# Fitting a minibinder to an XRE family regulator

The surface this binder covers has a hydrophobic middle, charged side chains around its rim, and a stretch of strand exposed along one edge. It belongs to an XRE family transcriptional regulator from Micromonosporaceae, and the sequence here may be just one domain of the protein. All the structures and effects that follow are computed, with each predicted complex judged at its interface and nothing measured.

Target: MRAGVVLRPERFDEVTRIMGCTSEAARARLLGVDPKTIYRARHGILGEEFIAKVIDAMRANEPVLNAAGIDVDFEEVFEVGEKPAA

Starting binder, 94 residues: PRRRRRRRFRFRSAREFQRQMILELMRLRVEFGRRFPRGHRDEEVRRVRERAGEALEELEEIDLERISREERRELQRRLERLMEEMERILERAQ

Co-folded model of the target and the binder:
Amino acid sequence: MRAGVVLRPERFDEVTRIMGCTSEAARARLLGVDPKTIYRARHGILGEEFIAKVIDAMRANEPVLNAAGIDVDFEEVFEVGEKPAA
Amino acid sequence: PRRRRRRRFRFRSAREFQRQMILELMRLRVEFGRRFPRGHRDEEVRRVRERAGEALEELEEIDLERISREERRELQRRLERLMEEMERILERAQ
Repeated sequence: MRAGVVLRPERFDEVTRIMGCTSEAARARLLGVDPKTIYRARHGILGEEFIAKVIDAMRANEPVLNAAGIDVDFEEVFEVGEKPAA
Repeated sequence: PRRRRRRRFRFRSAREFQRQMILELMRLRVEFGRRFPRGHRDEEVRRVRERAGEALEELEEIDLERISREERRELQRRLERLMEEMERILERAQ
């Protein structure tokens, strides 16, 4: 196992819900990614491109997020966790 | 002695060190990728991006049970210099 940046799945669910997503398909459309990209991210397989897209989407929806008490920040939806060794 | 920068990169444990350095470096890598898309021809940007990738791999592979304080300090100094270089490049490119 190795340390690495991983998705906080409950936070990701809540943040994207506040941004209007009620399904994985909606999340994929919001982020501009293939649905498999989200599947992989939930299983610890993500990189800087996916992270950038999440942050960009949050920035684009900052007013609704702020109204819900959420600041646009990396650690809101990402953390350092354990990953399978590559 | 205390300085203006303070000891914000001073860590009590190897785990805290690893966590914070990974977060800071990844933050900068994300900004680099957004500012300098793949295929960007600036040799300085390419070299620094490569060094940042190598540094991130080194951080991810730390044996938390075996790394010494001296090894952490040396790695931290290298990382801080790298991150400062990345910040300077980003500032120039705004």

The binder's second helix lays Ile22, Leu23, Met26 and Val30 across the target's Ala3, Val5, Ile51, Ala52, Phe74 and Val80, while nearby arginines reach the acidic rim. Its third helix meets the target's N-terminal strand. Each mutant is built on the running best and compared with it.

## The strand edge and the second helix

Once Glu60→Gln is made, the binder is predicted to grip the target more tightly than the starting design does. Glu60 packs on target Ala3 and shares a backbone hydrogen bond with it. Gln60 also hydrogen-bonds to that backbone but packs on target Arg2. A neutral amide of the same length may sit more comfortably along the strand. This becomes the running best.

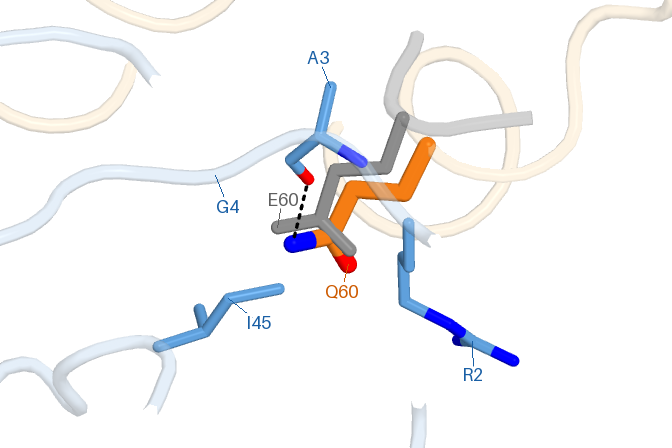
Glu60→Gln beside target Arg2, Ala3 and Gly4, with the old side chain gray, the new one orange and the target's residues blue. In every panel, a dashed line is a polar contact in that particular model; a bond that most other predictions lack is treated as absent in the text.

Next comes Ile22→Gly + Arg29→Leu + Arg34→Ile, and predicted affinity worsens sharply. No reliable binding pose emerges. The swaps remove Ile22's packing on target Ala3, Gly4 and Val80, along with the arginines' salt bridges to target Glu48 and Asp56. Glycine may also loosen the helix.

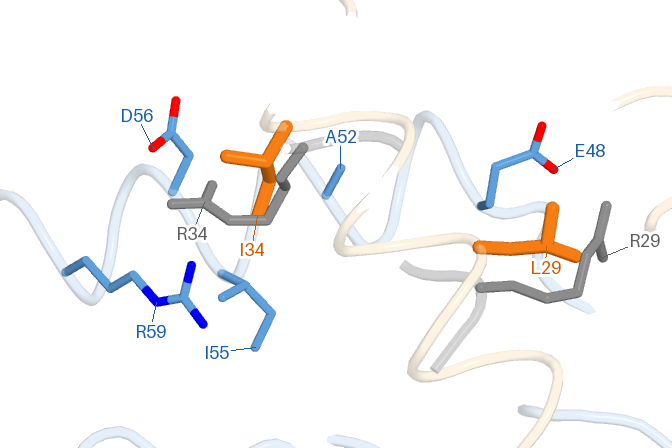
Arg34→Ile and Arg29→Leu near target Glu48, Asp56 and Arg59.

Following Gln60→Asn, computed affinity decreases. Asparagine keeps the amide but is one carbon shorter, and it only grazes target Arg2, Ala3 and Gly4. The backbone hydrogen bond disappears, which suggests that reach matters here.

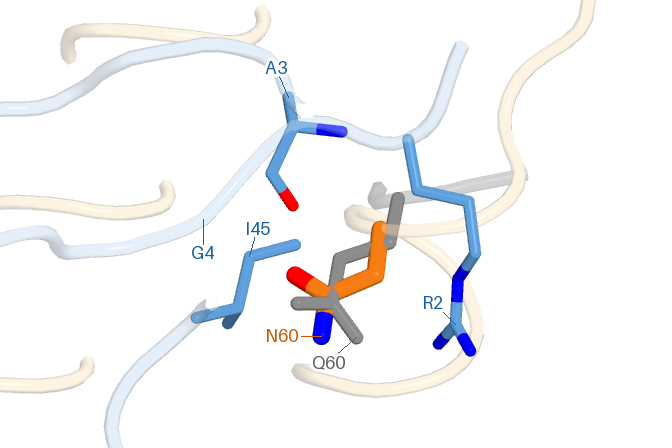
Gln60→Asn beside target Arg2, Ala3 and Gly4.

With Ile22→Gly + Arg27→Glu + Glu61→Asn, predicted affinity falls steeply, and the binder's placement is uncertain. Ile22's packing is again removed, and an acid replaces the arginine that paired with target Asp73, inviting repulsion. Glu61 had only brushed target Arg2.

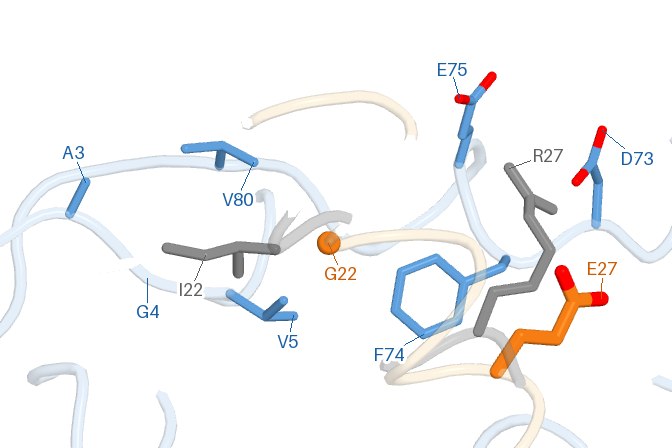
Ile22→Gly and Arg27→Glu near target Ala3, Asp73, Phe74 and Val80.

The Ile22→Gly + Arg29→Leu + Glu61→Arg mutant comes out far behind in modelled affinity, also without a trustworthy pose. It gives up the bridge to target Glu48 and puts a positive charge near target Arg2. Every Gly22 mutant has fared this way, making that swap a suspect, though it never appears alone.

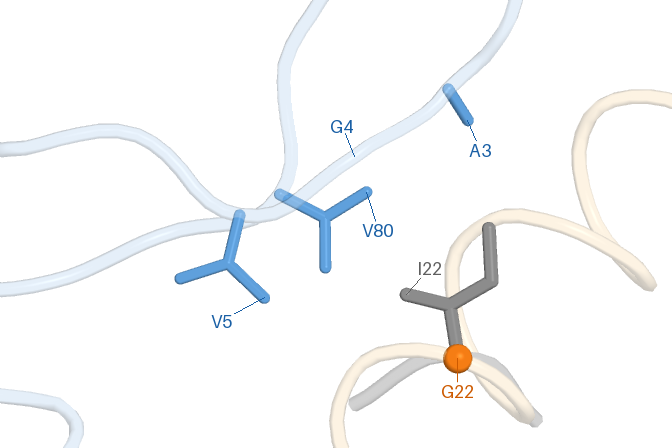
Ile22→Gly opposite target Ala3, Gly4, Val5 and Val80.

## The hydrophobic middle and its neighbours

Once Met26→Arg + Arg27→Val + Val30→Met is made, the binder is expected to hold far more loosely, and it has no dependable pose. Met26 had nestled against target Val5, Glu48, Ile51 and Phe74, a mostly greasy spot where a charge is probably costly. Methionine may crowd Val30's place by target Ile51 and Ala52, and Val27 cannot bridge to target Asp73.

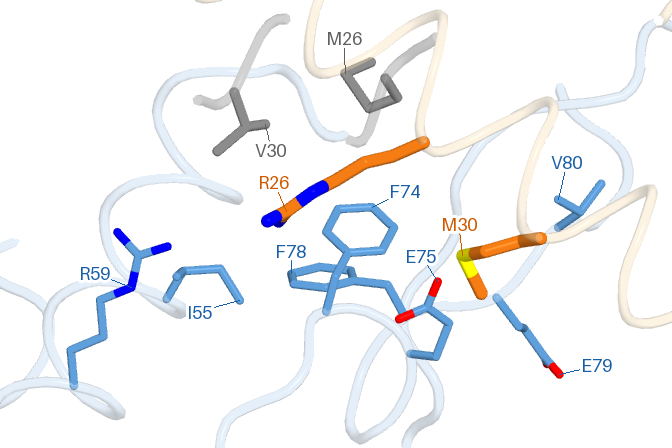
Met26→Arg and Val30→Met with target Ile55, Arg59, Phe74 and Glu75.

For Leu23→Ala + Gln60→Arg + Glu61→Ser, the prediction is much weaker affinity. Ala23 scarcely reaches target Phe74 and Val80, where leucine packed. Arg60 brings like charge close to target Arg2, and Ser61 makes no lasting contact. A new bridge from binder Glu31 to target Arg59 apparently cannot compensate.

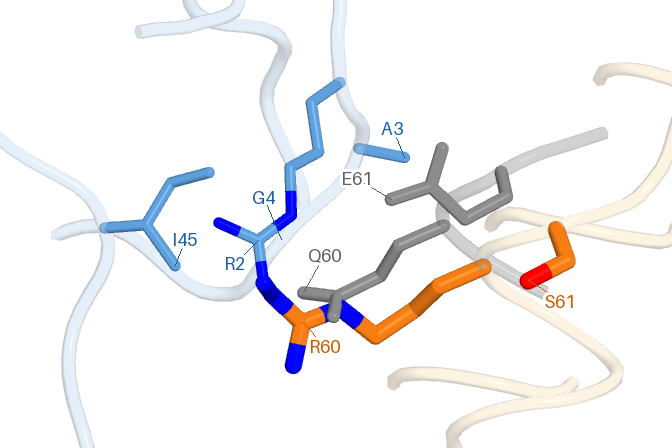
Gln60→Arg and Glu61→Ser beside target Arg2, Ala3 and Gly4.

Predicted affinity following Met26→Tyr + Arg27→Lys + Arg34→Val decreases greatly. Tyr26 keeps target Val5 and Ile51 and hydrogen-bonds to the backbone of target Leu46, but loses Phe74 and Glu48. A rigid ring may fit less well than flexible methionine. Lys27 bridges to target Glu75 in place of Asp73, while Val34 forfeits the bridge to target Asp56.

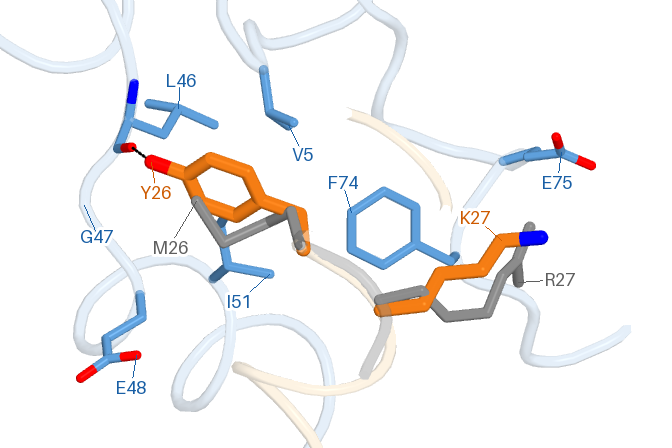
Met26→Tyr and Arg27→Lys among target Val5, Leu46, Ile51, Phe74 and Glu75.

## Along the strand and beside Phe74

With Arg29→Tyr + Arg49→Glu + Gln60→Ser, computed affinity falls. Tyr29 trades a salt bridge with target Glu48 for packing. Ser60 holds target Ala3 backbone to backbone but no longer packs on Arg2, and binder position 49 stays out of steady contact. Binder Arg19 and Arg38 also lose their polar links to target Val80 and Glu49, so the cost may be spread widely.

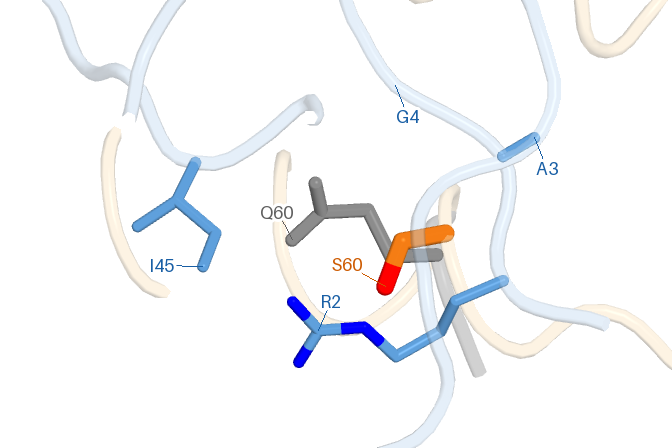
Gln60→Ser beside target Arg2, Ala3 and Gly4.

The Leu23→Val + Val30→Gly + Gln60→Ser mutant trails far behind in predicted affinity, with no convincing pose. All the side chains shrink. Glycine leaves nothing to fill Val30's place against target Glu48, Ile51 and Ala52, a plausible cause that cannot be separated from the other swaps.

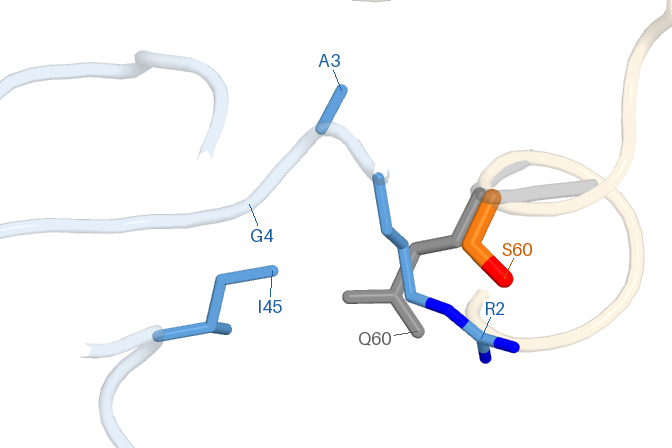
Gln60→Ser near target Arg2 and Ala3, with the mutant laid onto the earlier design's pose.

Once Pro1→Ser + Leu23→Val + Glu61→Asp is made, the binder is predicted to grip more tightly. Asp61 forms a salt bridge with target Arg2, which Glu61 only skimmed, and binder Gln60 adds packing and a backbone hydrogen bond with target Ala3. Val23 keeps target Phe74 while letting go of Glu75 and Val80, and Ser1 makes no steady contact. A firmer hold on the strand may explain the gain. All three swaps carry forward.

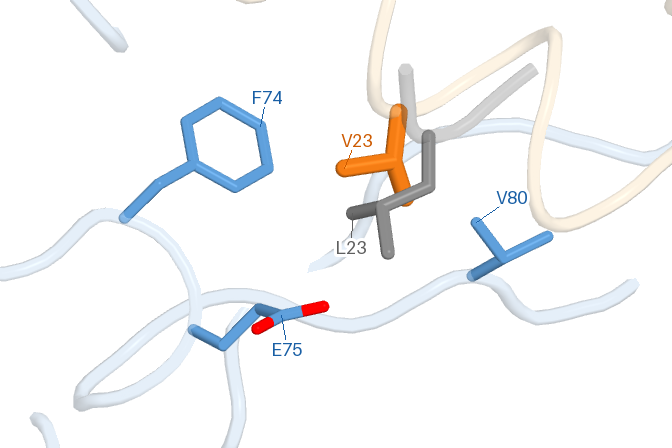
Leu23→Val facing target Phe74, Glu75 and Val80.

## The helix around Glu48 and Asp56

Then comes Met26→Ser + Arg34→Tyr + Leu64→Tyr, and modelled affinity worsens greatly. Little Ser26 reaches only target Phe74, probably leaving a gap by Val5 and Ile51. Tyr34 leans on target Arg59 without bridging to Asp56, and Tyr64 loses leucine's faint touch on target Glu82.

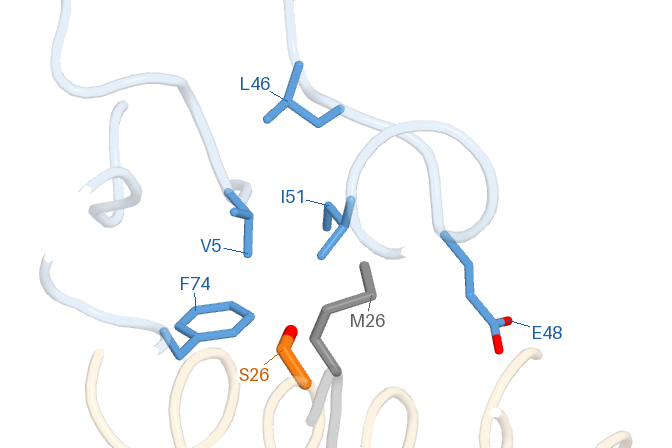
Met26→Ser facing target Val5, Ile51 and Phe74.

Following Arg29→Ile alone, predicted affinity decreases sharply. The bridge to target Glu48 goes, and isoleucine finds no steady partner. Binder Val23 also slips off target Phe74, Val30 off Glu48, and Gln60 loses its backbone-to-backbone bond with Ala3. Such scattered losses suggest that the whole binder shifts.

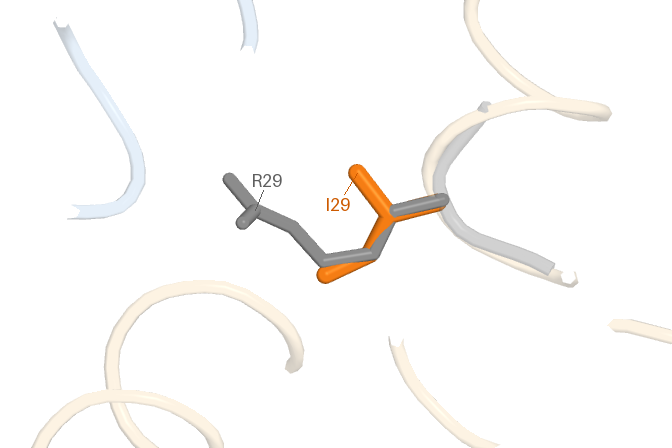
Arg29→Ile with the old binder laid onto the new pose and no target residue close enough to draw.

With Arg19→Lys + Arg29→Asn + Arg34→Ile, expected affinity stays about where it was. Lys19 still packs on target Val80 but drops the hydrogen bond to its backbone, and Asn29 hardly touches target Glu48. Ile34 exchanges the bridge to target Asp56 for packing on Ala52 and Asp56, and ends the like-charge encounter with target Arg59. Gains and losses may cancel, and the running best is unchanged.

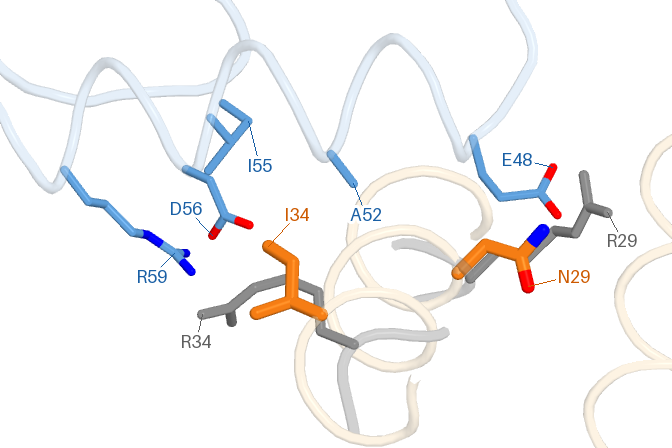
Arg34→Ile and Arg29→Asn near target Glu48, Ala52, Asp56 and Arg59.

The Arg27→Lys + Arg29→Ile + Leu90→Ile mutant comes out ahead in predicted affinity. Lys27 stays on target Phe74 and moves the salt bridge from Asp73 to Glu75, although binder Glu24 now sits near that same acid. Ile29 this time packs on target Glu48, and Ile90 has no steady target contact. Since Ile29 alone did so poorly, its effect seems to depend on its companions, in a way the contacts do not fully explain. This is the new running best.

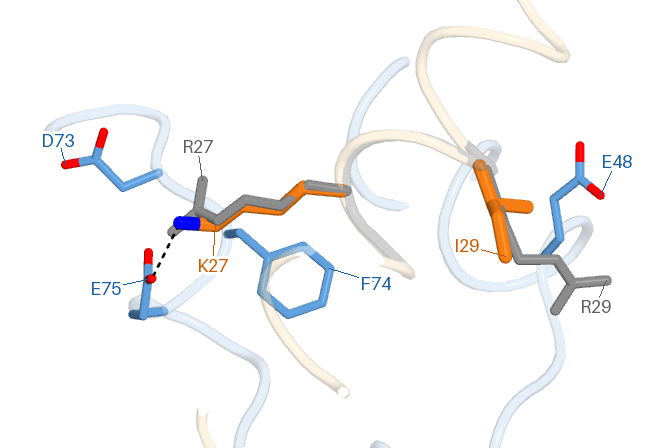
Arg27→Lys and Arg29→Ile with target Glu48, Asp73, Phe74 and Glu75.

## The margins of the interface

Once Arg15→Asn + Gly33→Leu + Gln60→Glu is made, the modelled grip is far looser. Asn15 loses the bridge to target Glu82, and Leu33 adds bulk against target Ala52. Glu60 leaves target Arg2 and Ala3 to pack on Gly4, hydrogen-bond to Val5's backbone and pair with Lys83. These new contacts may reflect a binder nudged out of place.

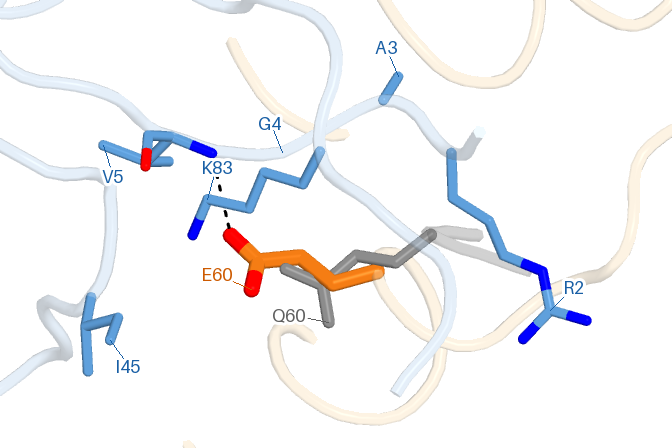
Gln60→Glu among target Arg2, Ala3, Gly4, Val5 and Lys83.

For Met21→Leu + Gly39→Glu + Leu56→Met, predicted affinity is about maintained. None of these binder positions steadily touches the target before or after, which fits the lack of change. The swaps are not kept.

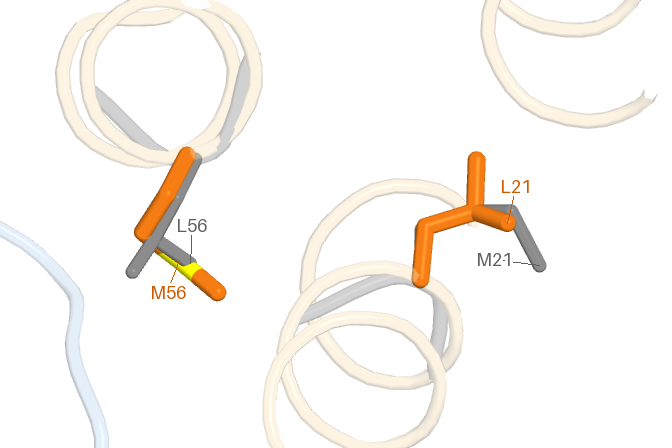
Met21→Leu and Leu56→Met, with no target residue near enough to draw.

## What this target wants

The best design overall carries Pro1→Ser + Leu23→Val + Arg27→Lys + Arg29→Ile + Glu60→Gln + Glu61→Asp + Leu90→Ile. It is predicted to bind far better than the start, with a confidently modelled interface.

Final binder: SRRRRRRRFRFRSAREFQRQMIVELMKLIVEFGRRFPRGHRDEEVRRVRERAGEALEELQDIDLERISREERRELQRRLERLMEEMERIIERAQ

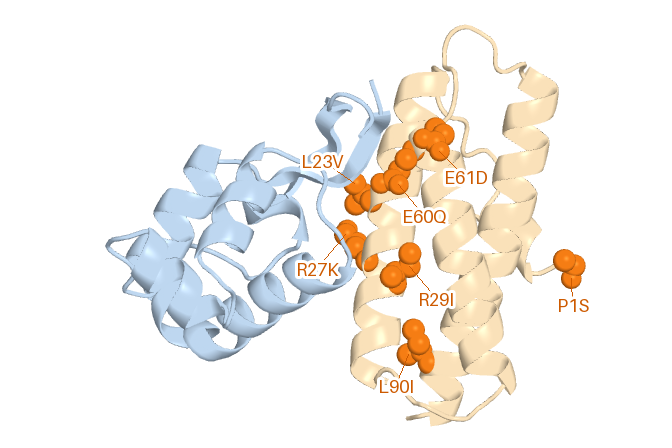
The whole final complex, with the target pale blue, the binder pale orange and the side chains that differ from the start as orange spheres.

The predictions favor a hydrophobic stripe on the binder's second helix: Ile22 over target Ala3 and Val80, valine or leucine at 23 against Phe74, flexible Met26 among Val5, Ile51 and Phe74, and compact Val30 on Ile51 and Ala52. Mutants with glycine at 22 or 30, alanine at 23, or a replacement for Met26 all fare badly, though always alongside other swaps.

At the target's strand, the predictions favor neutral Gln60, with enough length to reach it, and an acid at binder position 61 to meet target Arg2. Shorter or charged residues at 60 are best avoided.

Around the rim, the favored design keeps a positive side chain at binder position 27 for target Asp73 or Glu75, with Arg15, Arg34 and Arg38 facing target Glu82, Asp56 and Glu49. Some of these charges look negotiable: binder positions 29 and 34 can lose their salt bridges in certain combinations, so swaps there need to be judged together with the rest of the design.